A leucine on an exposed helix of the target, a bacterial DUF4440 domain-containing protein, lay at the center of the binding site, in a nonpolar patch ringed by charged and polar side chains. A 65-residue minibinder covered the patch with its third helix and reached the rim with its second.

Target sequence: MKKFITLIVVALMSTSSLLAQTKSEKQVEQAVETMRLAMISGDRNVLNNLASDKLTYGHSSGKIESKTDFVETLATKKSDFKSITLSNQTIDVQGKTAVVRHVLDADTFDGGKPGKVHLGIVLVFAKDGSNWKLLARQAFKLP

Starting binder: QNQQQYTLEEAQQMKQKLEQLEQEGKVKSPDAQEGLRKFKQFPIDEDIFVRFYRALIRVIERNLQ

Folding the sequences together gives this model.
């Protein structure tokens, strides 16, 4: 009897956890797509809303930006992503924290100069209330 | 800490704007087309929904410049 009740409780907890994980993964996936579009448009409103006030945004050069620098660099087209393709995306949710990895391929026009980038990306999202906020981003060069 | 919430009316206006842009054949770039495809797959939360619509509309508007 105790083993049967324990099995039922574990099954119910596992089902509830799986549903919460699936919802959180979808929310994080939506936040990533919103970020992709906002990085292309440079829209201050969406970028400010997406980013945590504690954001650290690491470039492949090793430069680290704050939230303010991240938003203004994109809004003023100092960093200008004309297109962004994301591939090989994984989303790992642990409670109120999510780690996203993907490959970013982009056509750029930073400061009016055409370019292309091929980068590995790590994103960390933290859930703040009902919203997933970008807490950290690190880019690194790929071979 | 700034907290921004969108109203149902704002969400409806952005949805109507996006539908109009789609109907007018203005969702042309691969980035905007991918955004629209992802939109159709996602469960909608009002706050994320409005931000996503705004982000997609802004990409479309950049493409029209």
């Amino acid at each position: 009897m105790k083993k049967f009740i324990t099995l039922i409780v574990v099954a119910l907890m596992s089902t509830s956890s799986l549903l919460a994980q699936t919802k959180s993964e979808k929310q994080v996936e939506q936040a990533v797509e919103t970020m992709r579009l906002a990085m292309i448009s440079g829209d201050r409103n969406v970028l400010n809303n997406l980013a945590s006030d504690k954001l650290t945004y690491g470039h492949s050069s090793g430069k680290i930006e704050s939230k303010t620098d991240f938003v203004e660099t994109l809004a003023t087209k100092k960093s200008d992503f004309k297109s962004i393709t994301l591939s090989n995306q994984t989303i790992d949710v642990q409670g109120k924290t999510a780690v996203v990895r993907h490959v970013l391929d982009a056509d750029t026009f930073d400061g009016g100069k055409p370019g292309k980038v091929h980068l590995g990306i790590v994103l960390v999202f933290a859930k703040d209330g009902s919203n997933w906020k970008l807490l950290a981003r690190q880019a690194f060069k790929l071979p | 800490q700034n907290q921004q919430q969108y109203t149902l009316e704002e969400a409806q206006q952005m949805k109507q704007k996006l539908e109009q842009l789609e109907q007018e054949g203005k969702v042309k770039s691969p980035d905007a087309q991918e955004g629209l495809r992802k939109f159709k797959q996602f469960p909608i939360d009002e706050d994320i929904f409005v931000r996503f619509y705004r982000a997609l509309i802004r990409v479309i508007e950049r493409n029209l410049q």

All structures and outcomes here were computed, and none was checked by experiment. Each round made replacements in the baseline, the best binder up to that point.

Round 1 changed Arg51 to Leu in the binder's third helix, where the arginine had hydrogen-bonded to target Asn49 and Asn131. Placed in the starting design, the replacement shifted predicted binding favorably. Leucine rested against target Val46 and Asn49, suggesting that nonpolar contact here was worth more than the arginine's hydrogen bonds. Leu51 was carried forward.

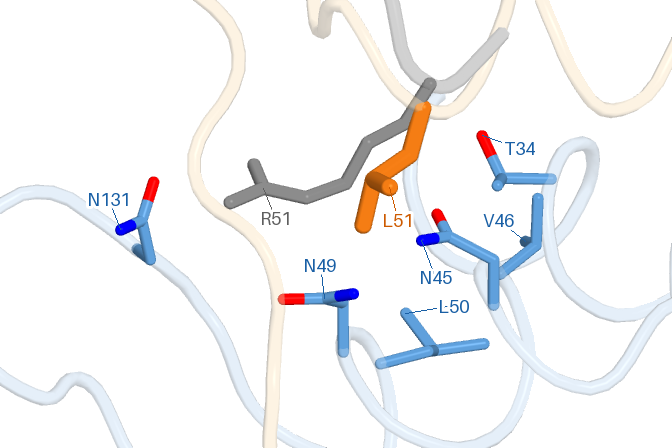
Arg51 to Leu near target Val46, Asn49 and Asn131, with the old side chain gray, the new one orange and target residues blue. Only one of the repeated predictions is pictured each time, with dashes for its possible hydrogen bonds; the text goes by what most predictions agree on, which may be fewer bonds.

Round 2 combined Lys38 to Gly in the second helix with Arg62 to Tyr in the third. Lys38 had formed a salt bridge with target Glu33, while Arg62 had paired with target Asp80 and hydrogen-bonded to the backbone of Ile40 and Phe81. Given both replacements, the variant was expected to fall far short of the baseline in binding. No reliable bound arrangement emerged. Lost charge pairs or a helix loosened by glycine could have been responsible.

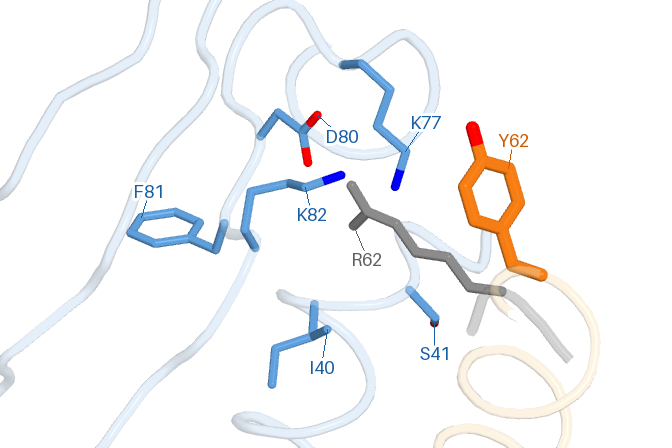
Arg62 to Tyr, laid onto the earlier design's pose, near target Ile40, Asp80 and Phe81.

Round 3 changed Phe42 to Val and Arg58 to Ala. Phe42, in a binder loop, had leaned on target Lys26 and Gln30, and Arg58, in the third helix, had formed a salt bridge with target Asp43. The pair merited a look because it impaired modelled binding. Val42 only grazed target Gln30, as Ala58 did Ser41 and Asp43. Contact had thinned in both places, so neither replacement could be singled out.

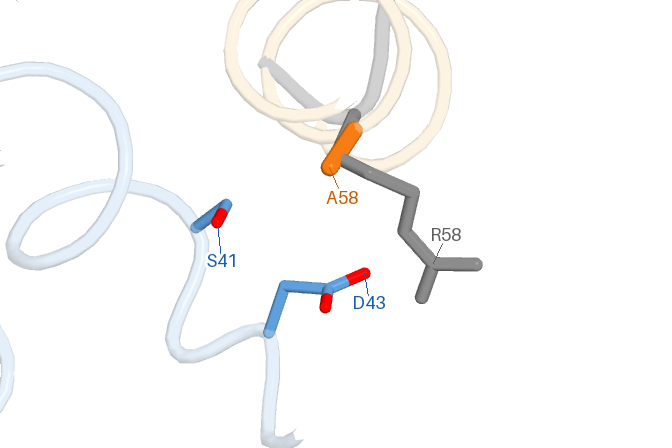
Arg58 to Ala beside target Ser41 and Asp43.

Round 4 changed Asp31 to Tyr in the second helix. The aspartate had held target Arg36 through a salt bridge and a backbone hydrogen bond, touched Ile40 and Ser83, and hydrogen-bonded to the backbone of Ile84. The replacement seemed highly unfavorable to predicted binding. Tyrosine engaged only target Ser83, probably because its ring was too large for the niche where those bonds had formed.

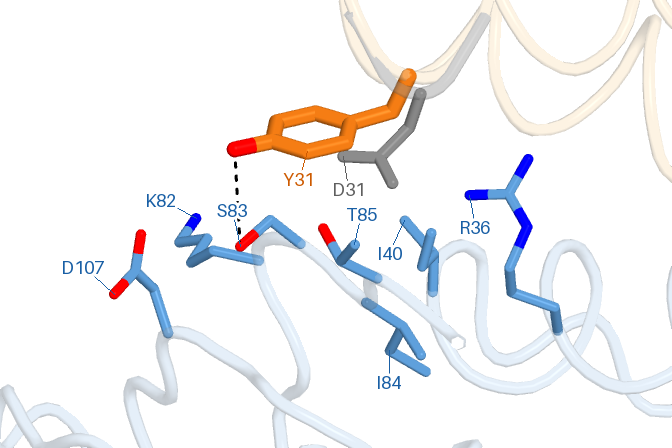
Asp31 to Tyr among target Arg36, Ile40, Ser83 and Ile84.

Round 5 tried Phe42 to Val alone, at the loop position that touched target Lys26 and Gln30. This variant was computed to bind about as tightly as the baseline and was not kept. Valine still met target Gln30, so the ring appeared dispensable, and its removal alone did not account for round 3.

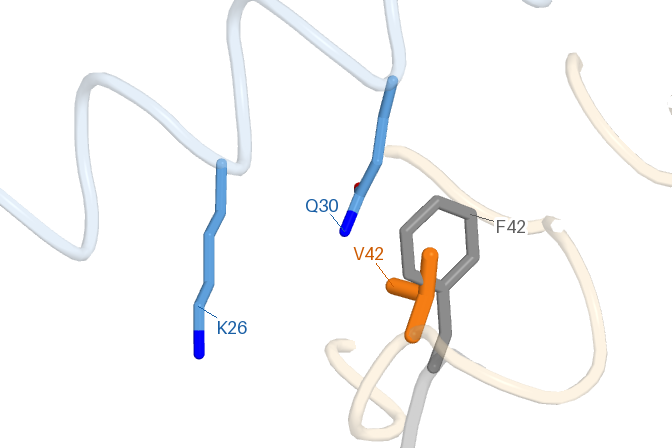
Phe42 to Val beside target Lys26 and Gln30.

Round 6 changed Asp31 to Ser, again removing the carboxylate that had paired with target Arg36. The bottom line was essentially unaffected predicted binding, and Asp31 stayed. Serine preserved hydrogen bonds to target Arg36 and the Ile84 backbone. Set beside the tyrosine result, this suggested that a compact hydrogen-bonding group mattered more than a negative charge.

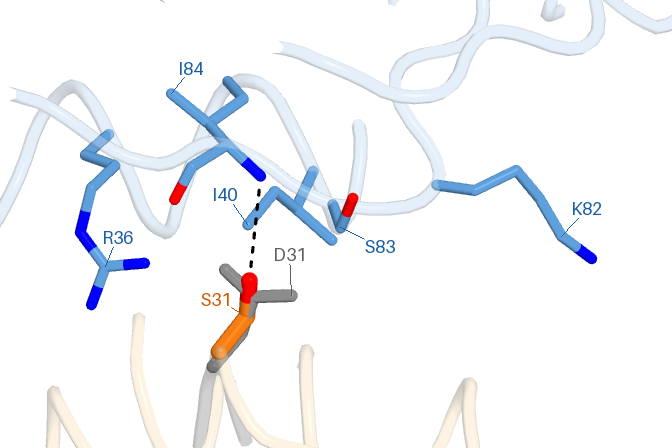
Asp31 to Ser near target Arg36 and Ile84.

Round 7 changed Leu51 to Thr and Ala55 to Gln, a turn apart on the third helix. Leu51 had touched target Val46 and Asn49, and Ala55 had sat against Thr34, Leu37 and Val46. Placed in the baseline, the pair shifted predicted binding sharply for the worse. Thr51 met target Thr34 and Val46, and Gln55 hydrogen-bonded to Ser41 and Asp43, but binder Arg54 lost its salt bridge to that aspartate. A long polar side chain may have fitted poorly in alanine's snug nonpolar space, though its effect was not isolated.

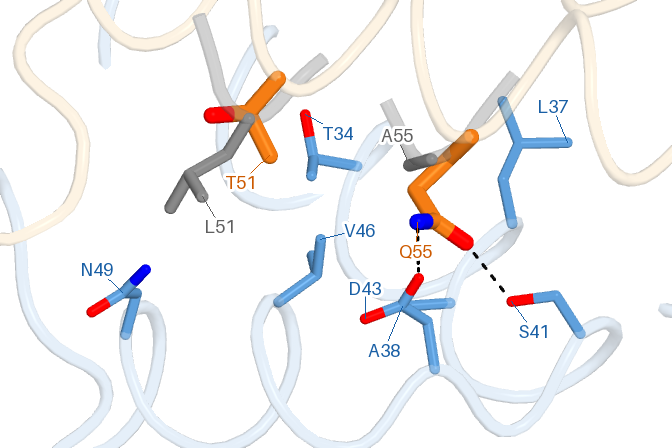
Ala55 to Gln and Leu51 to Thr against target Thr34, Leu37, Asp43 and Val46.

Round 8 changed Phe52 to Met in the third helix, where the ring had covered target Glu33, Thr34 and Leu37. Given methionine, the variant was expected to roughly equal the baseline in binding, and Phe52 remained. Met52 merely brushed target Gln30 and Thr34. The contacts did not explain why so much packing could go at no evident cost.

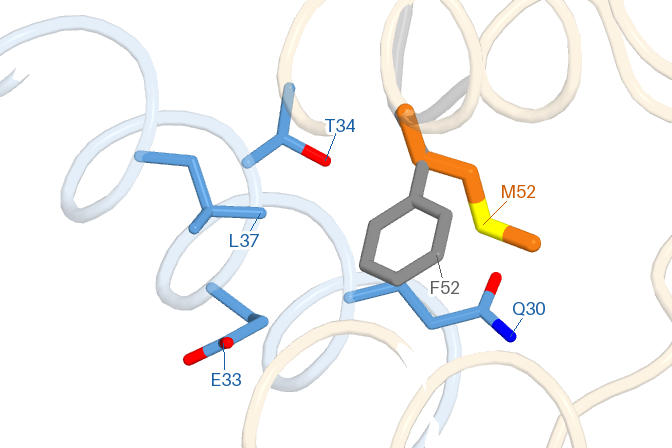
Phe52 to Met near target Gln30, Glu33, Thr34 and Leu37.

Round 9 changed Val59 to Ala, farther along the same helix, where valine had nestled against target Leu37 and Ile40. The replacement was notable for weakening computed binding. Alanine reached Leu37 but no longer Ile40, so valine's extra methyl groups probably helped to bury this end of the nonpolar patch.

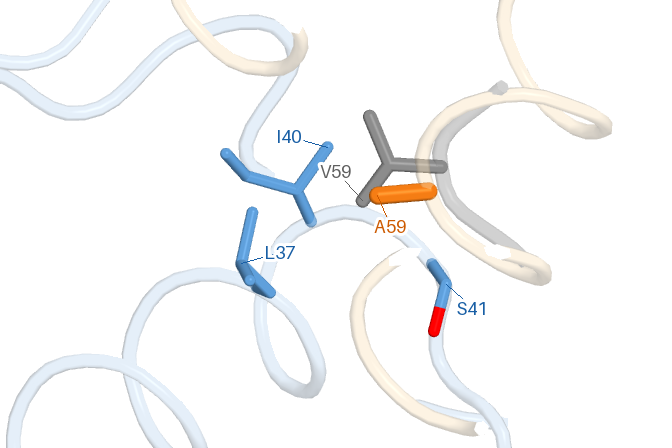
Val59 to Ala beside target Leu37, Ile40 and Ser41.

Round 10 changed the loop neighbors Phe42 to Leu and Pro43 to Trp. Phe42 had contacted target Lys26 and Gln30, whereas Pro43 had no lasting partner. Together they appeared very unfavorable to modelled binding, and the binder could not be placed on the target with confidence. Since position 42 had tolerated valine, suspicion fell on exchanging a loop-stiffening proline for bulky tryptophan, but that was never tried separately.

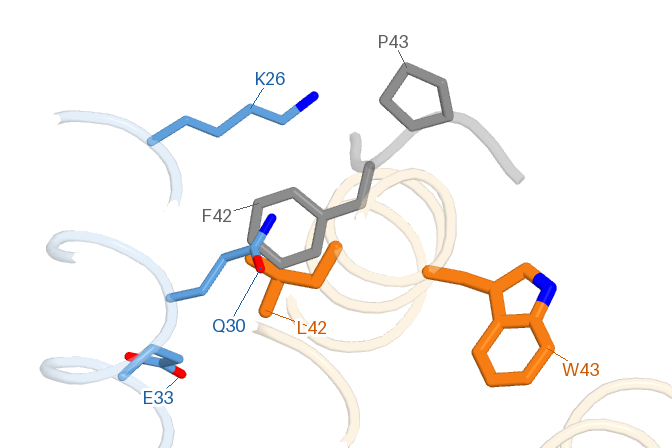
Phe42 to Leu and Pro43 to Trp, laid onto the earlier design's pose, near target Lys26, Gln30 and Glu33.

Round 11 paired Ala11 to Arg with Arg58 to Ala. Ala11, in the first helix, had made no consistent target contact, while Arg58 had formed its salt bridge with target Asp43. This variant was predicted to bind more tightly than the baseline, and both replacements were carried forward. Arg11 found no regular partner either, and Ala58 rested on target Asp43. Binder Leu51 gained target Thr34 and Leu50, while binder Arg54 lost its salt bridge. The third helix may have settled more closely around Leu51, but this round could not apportion the credit.

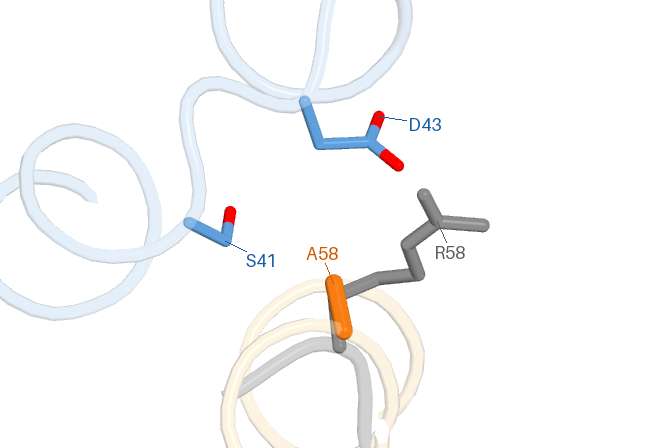
Arg58 to Ala with target Ser41 and Asp43.

Round 12 changed Arg62 to Val. The arginine had bonded to target Asp80 and the backbone of Ile40 and Phe81, but also lay near the positive charges of Lys77 and Lys82. On balance, predicted binding was unaffected, and Arg62 stayed. Valine touched target Ser41 instead. Relief from charge repulsion may have offset the lost bonds.

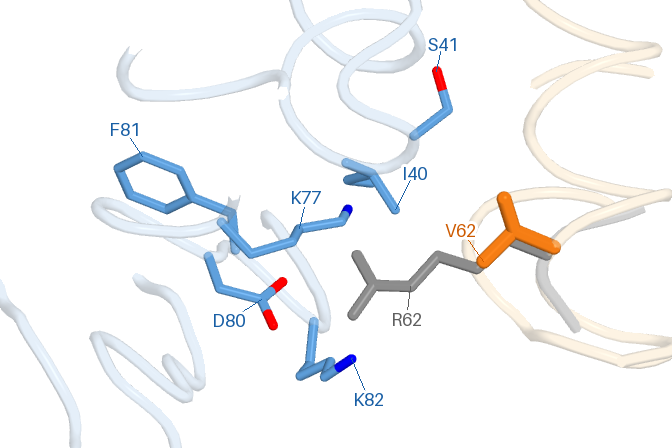
Arg62 to Val near target Ser41, Lys77, Asp80 and Lys82.

Round 13 changed Ile48 to Ala and Leu51 to Asn in the third helix. Ile48 had lain against target Gln30 and Ala31, and Leu51 against Thr34, Val46, Asn49 and Leu50. Placed in the baseline, the pair left computed binding about where it was and was not adopted. Ala48 made a backbone hydrogen bond to target Asn131, and Asn51 hydrogen-bonded to target Asn49 while still touching Val46. These bonds plausibly compensated for the reduced packing.

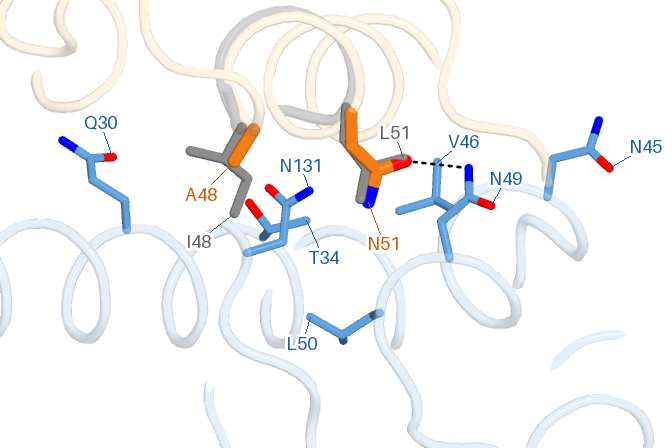
Leu51 to Asn and Ile48 to Ala near target Gln30, Val46, Asn49 and Asn131.

Round 14 changed Gln41 to Arg at the end of the second helix, where glutamine had skimmed target Lys26. Given arginine, the variant was expected to fall short of the baseline in binding. Arg41 held no persistent contact, binder Ile48 lost target Ala31, and binder Leu51 lost target Leu50. Repulsion from the target lysine may have nudged the binder out of position.

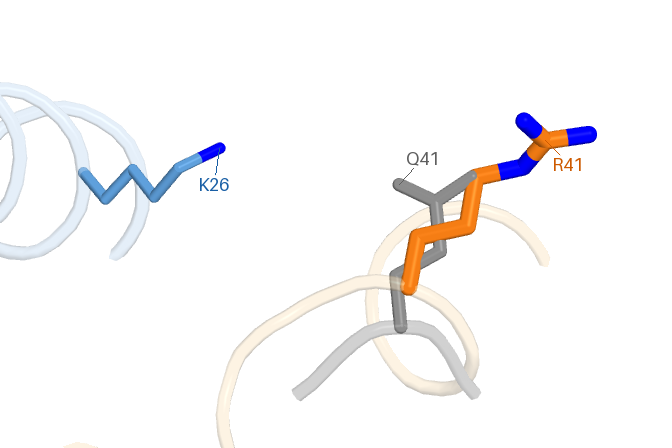
Gln41 to Arg beside target Lys26.

Round 15 combined Val59 to Ala with Arg62 to Glu. Val59 had covered target Leu37 and Ile40, and Arg62 had paired with target Asp80. The combination deserved attention because it severely impaired predicted binding. It yielded no trustworthy complex from which to read contacts. Ala59 had already been costly alone, and glutamate may have added repulsion from target Asp80 while being unable to donate arginine's hydrogen bonds.

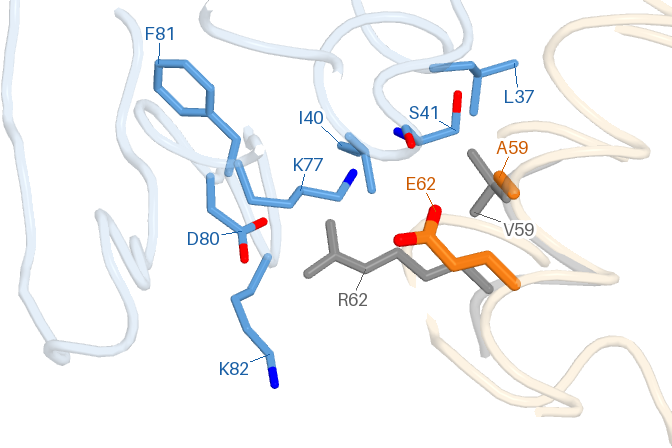
Arg62 to Glu and Val59 to Ala, laid onto the earlier design's pose, near target Leu37, Ile40 and Asp80.

Round 16 changed Glu46 to Asp in the loop before the third helix, where glutamate had made glancing contact with target Lys23, Gln27 and Gln30. The replacement seemed inconsequential for modelled binding and was left out. Aspartate hydrogen-bonded to target Gln30, but a bond at the rim, in competition with water, probably added little.

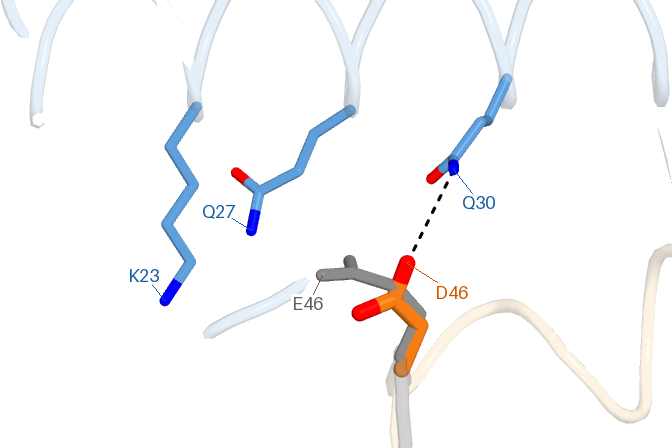
Glu46 to Asp near target Lys23, Gln27 and Gln30.

Round 17 put Phe42 to Val into the baseline carrying Arg11 and Ala58, in which the ring touched only target Gln30. This variant was predicted to bind more tightly and became the baseline. Valine kept that contact, while binder Phe52 gained target Gln30 and lost Thr34. The smaller side chain may have allowed local repacking, although round 5 indicated that any benefit depended on the surrounding sequence.

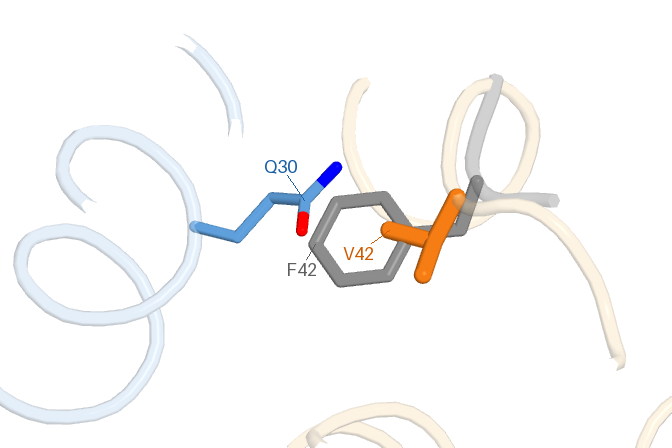
Phe42 to Val beside target Gln30.

The best design overall came from round 17 and carried Ala11 to Arg, Phe42 to Val, Arg51 to Leu and Arg58 to Ala. It ranked far above the start in predicted binding, with a confidently modelled interface. Only Arg11 distinguished it from the poorer variant of round 3, which implied that this residue helped in that setting, for reasons the contacts did not reveal.

Final binder: QNQQQYTLEERQQMKQKLEQLEQEGKVKSPDAQEGLRKFKQVPIDEDIFVLFYRALIAVIERNLQ

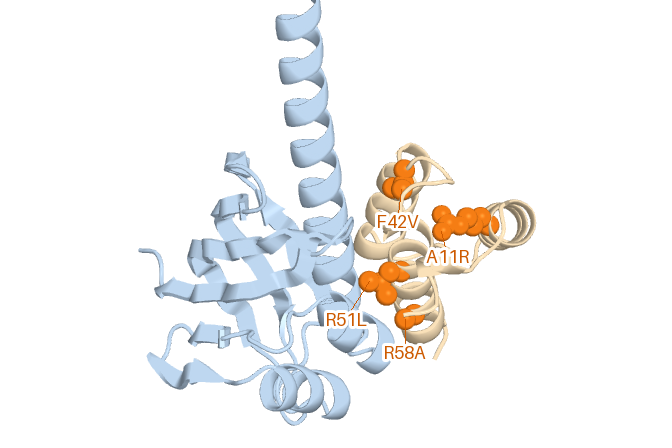
The whole final complex, with the target pale blue, the binder pale orange and side chains that differ from the start as orange spheres.

Overall, the predictions favored a largely nonpolar helical face over target Thr34, Leu37, Ile40 and Val46. In the binder, that meant leucine rather than arginine at 51, a small residue such as alanine at 55, and valine rather than alanine at 59. Phe52 and Leu56 completed the face, although methionine was tolerated at 52, as was Asn51 alongside Ala48. At the rim, they favored a compact hydrogen-bonding residue, Asp or Ser, at binder position 31 to engage target Arg36 and Ile84. Binder Lys38 kept its salt bridge to target Glu33 but was never varied alone, and position 62 accepted Arg or Val. Val42 and Ala58 were favored together only in the company of Arg11.

The predictions argued against a bulky ring at binder position 31, a shortened side chain at 59, and arginine at 41 near target Lys26. Gly38 with Tyr62, Thr51 with Gln55, Leu42 with Trp43, and Ala59 with Glu62 were all strongly disfavored as pairs.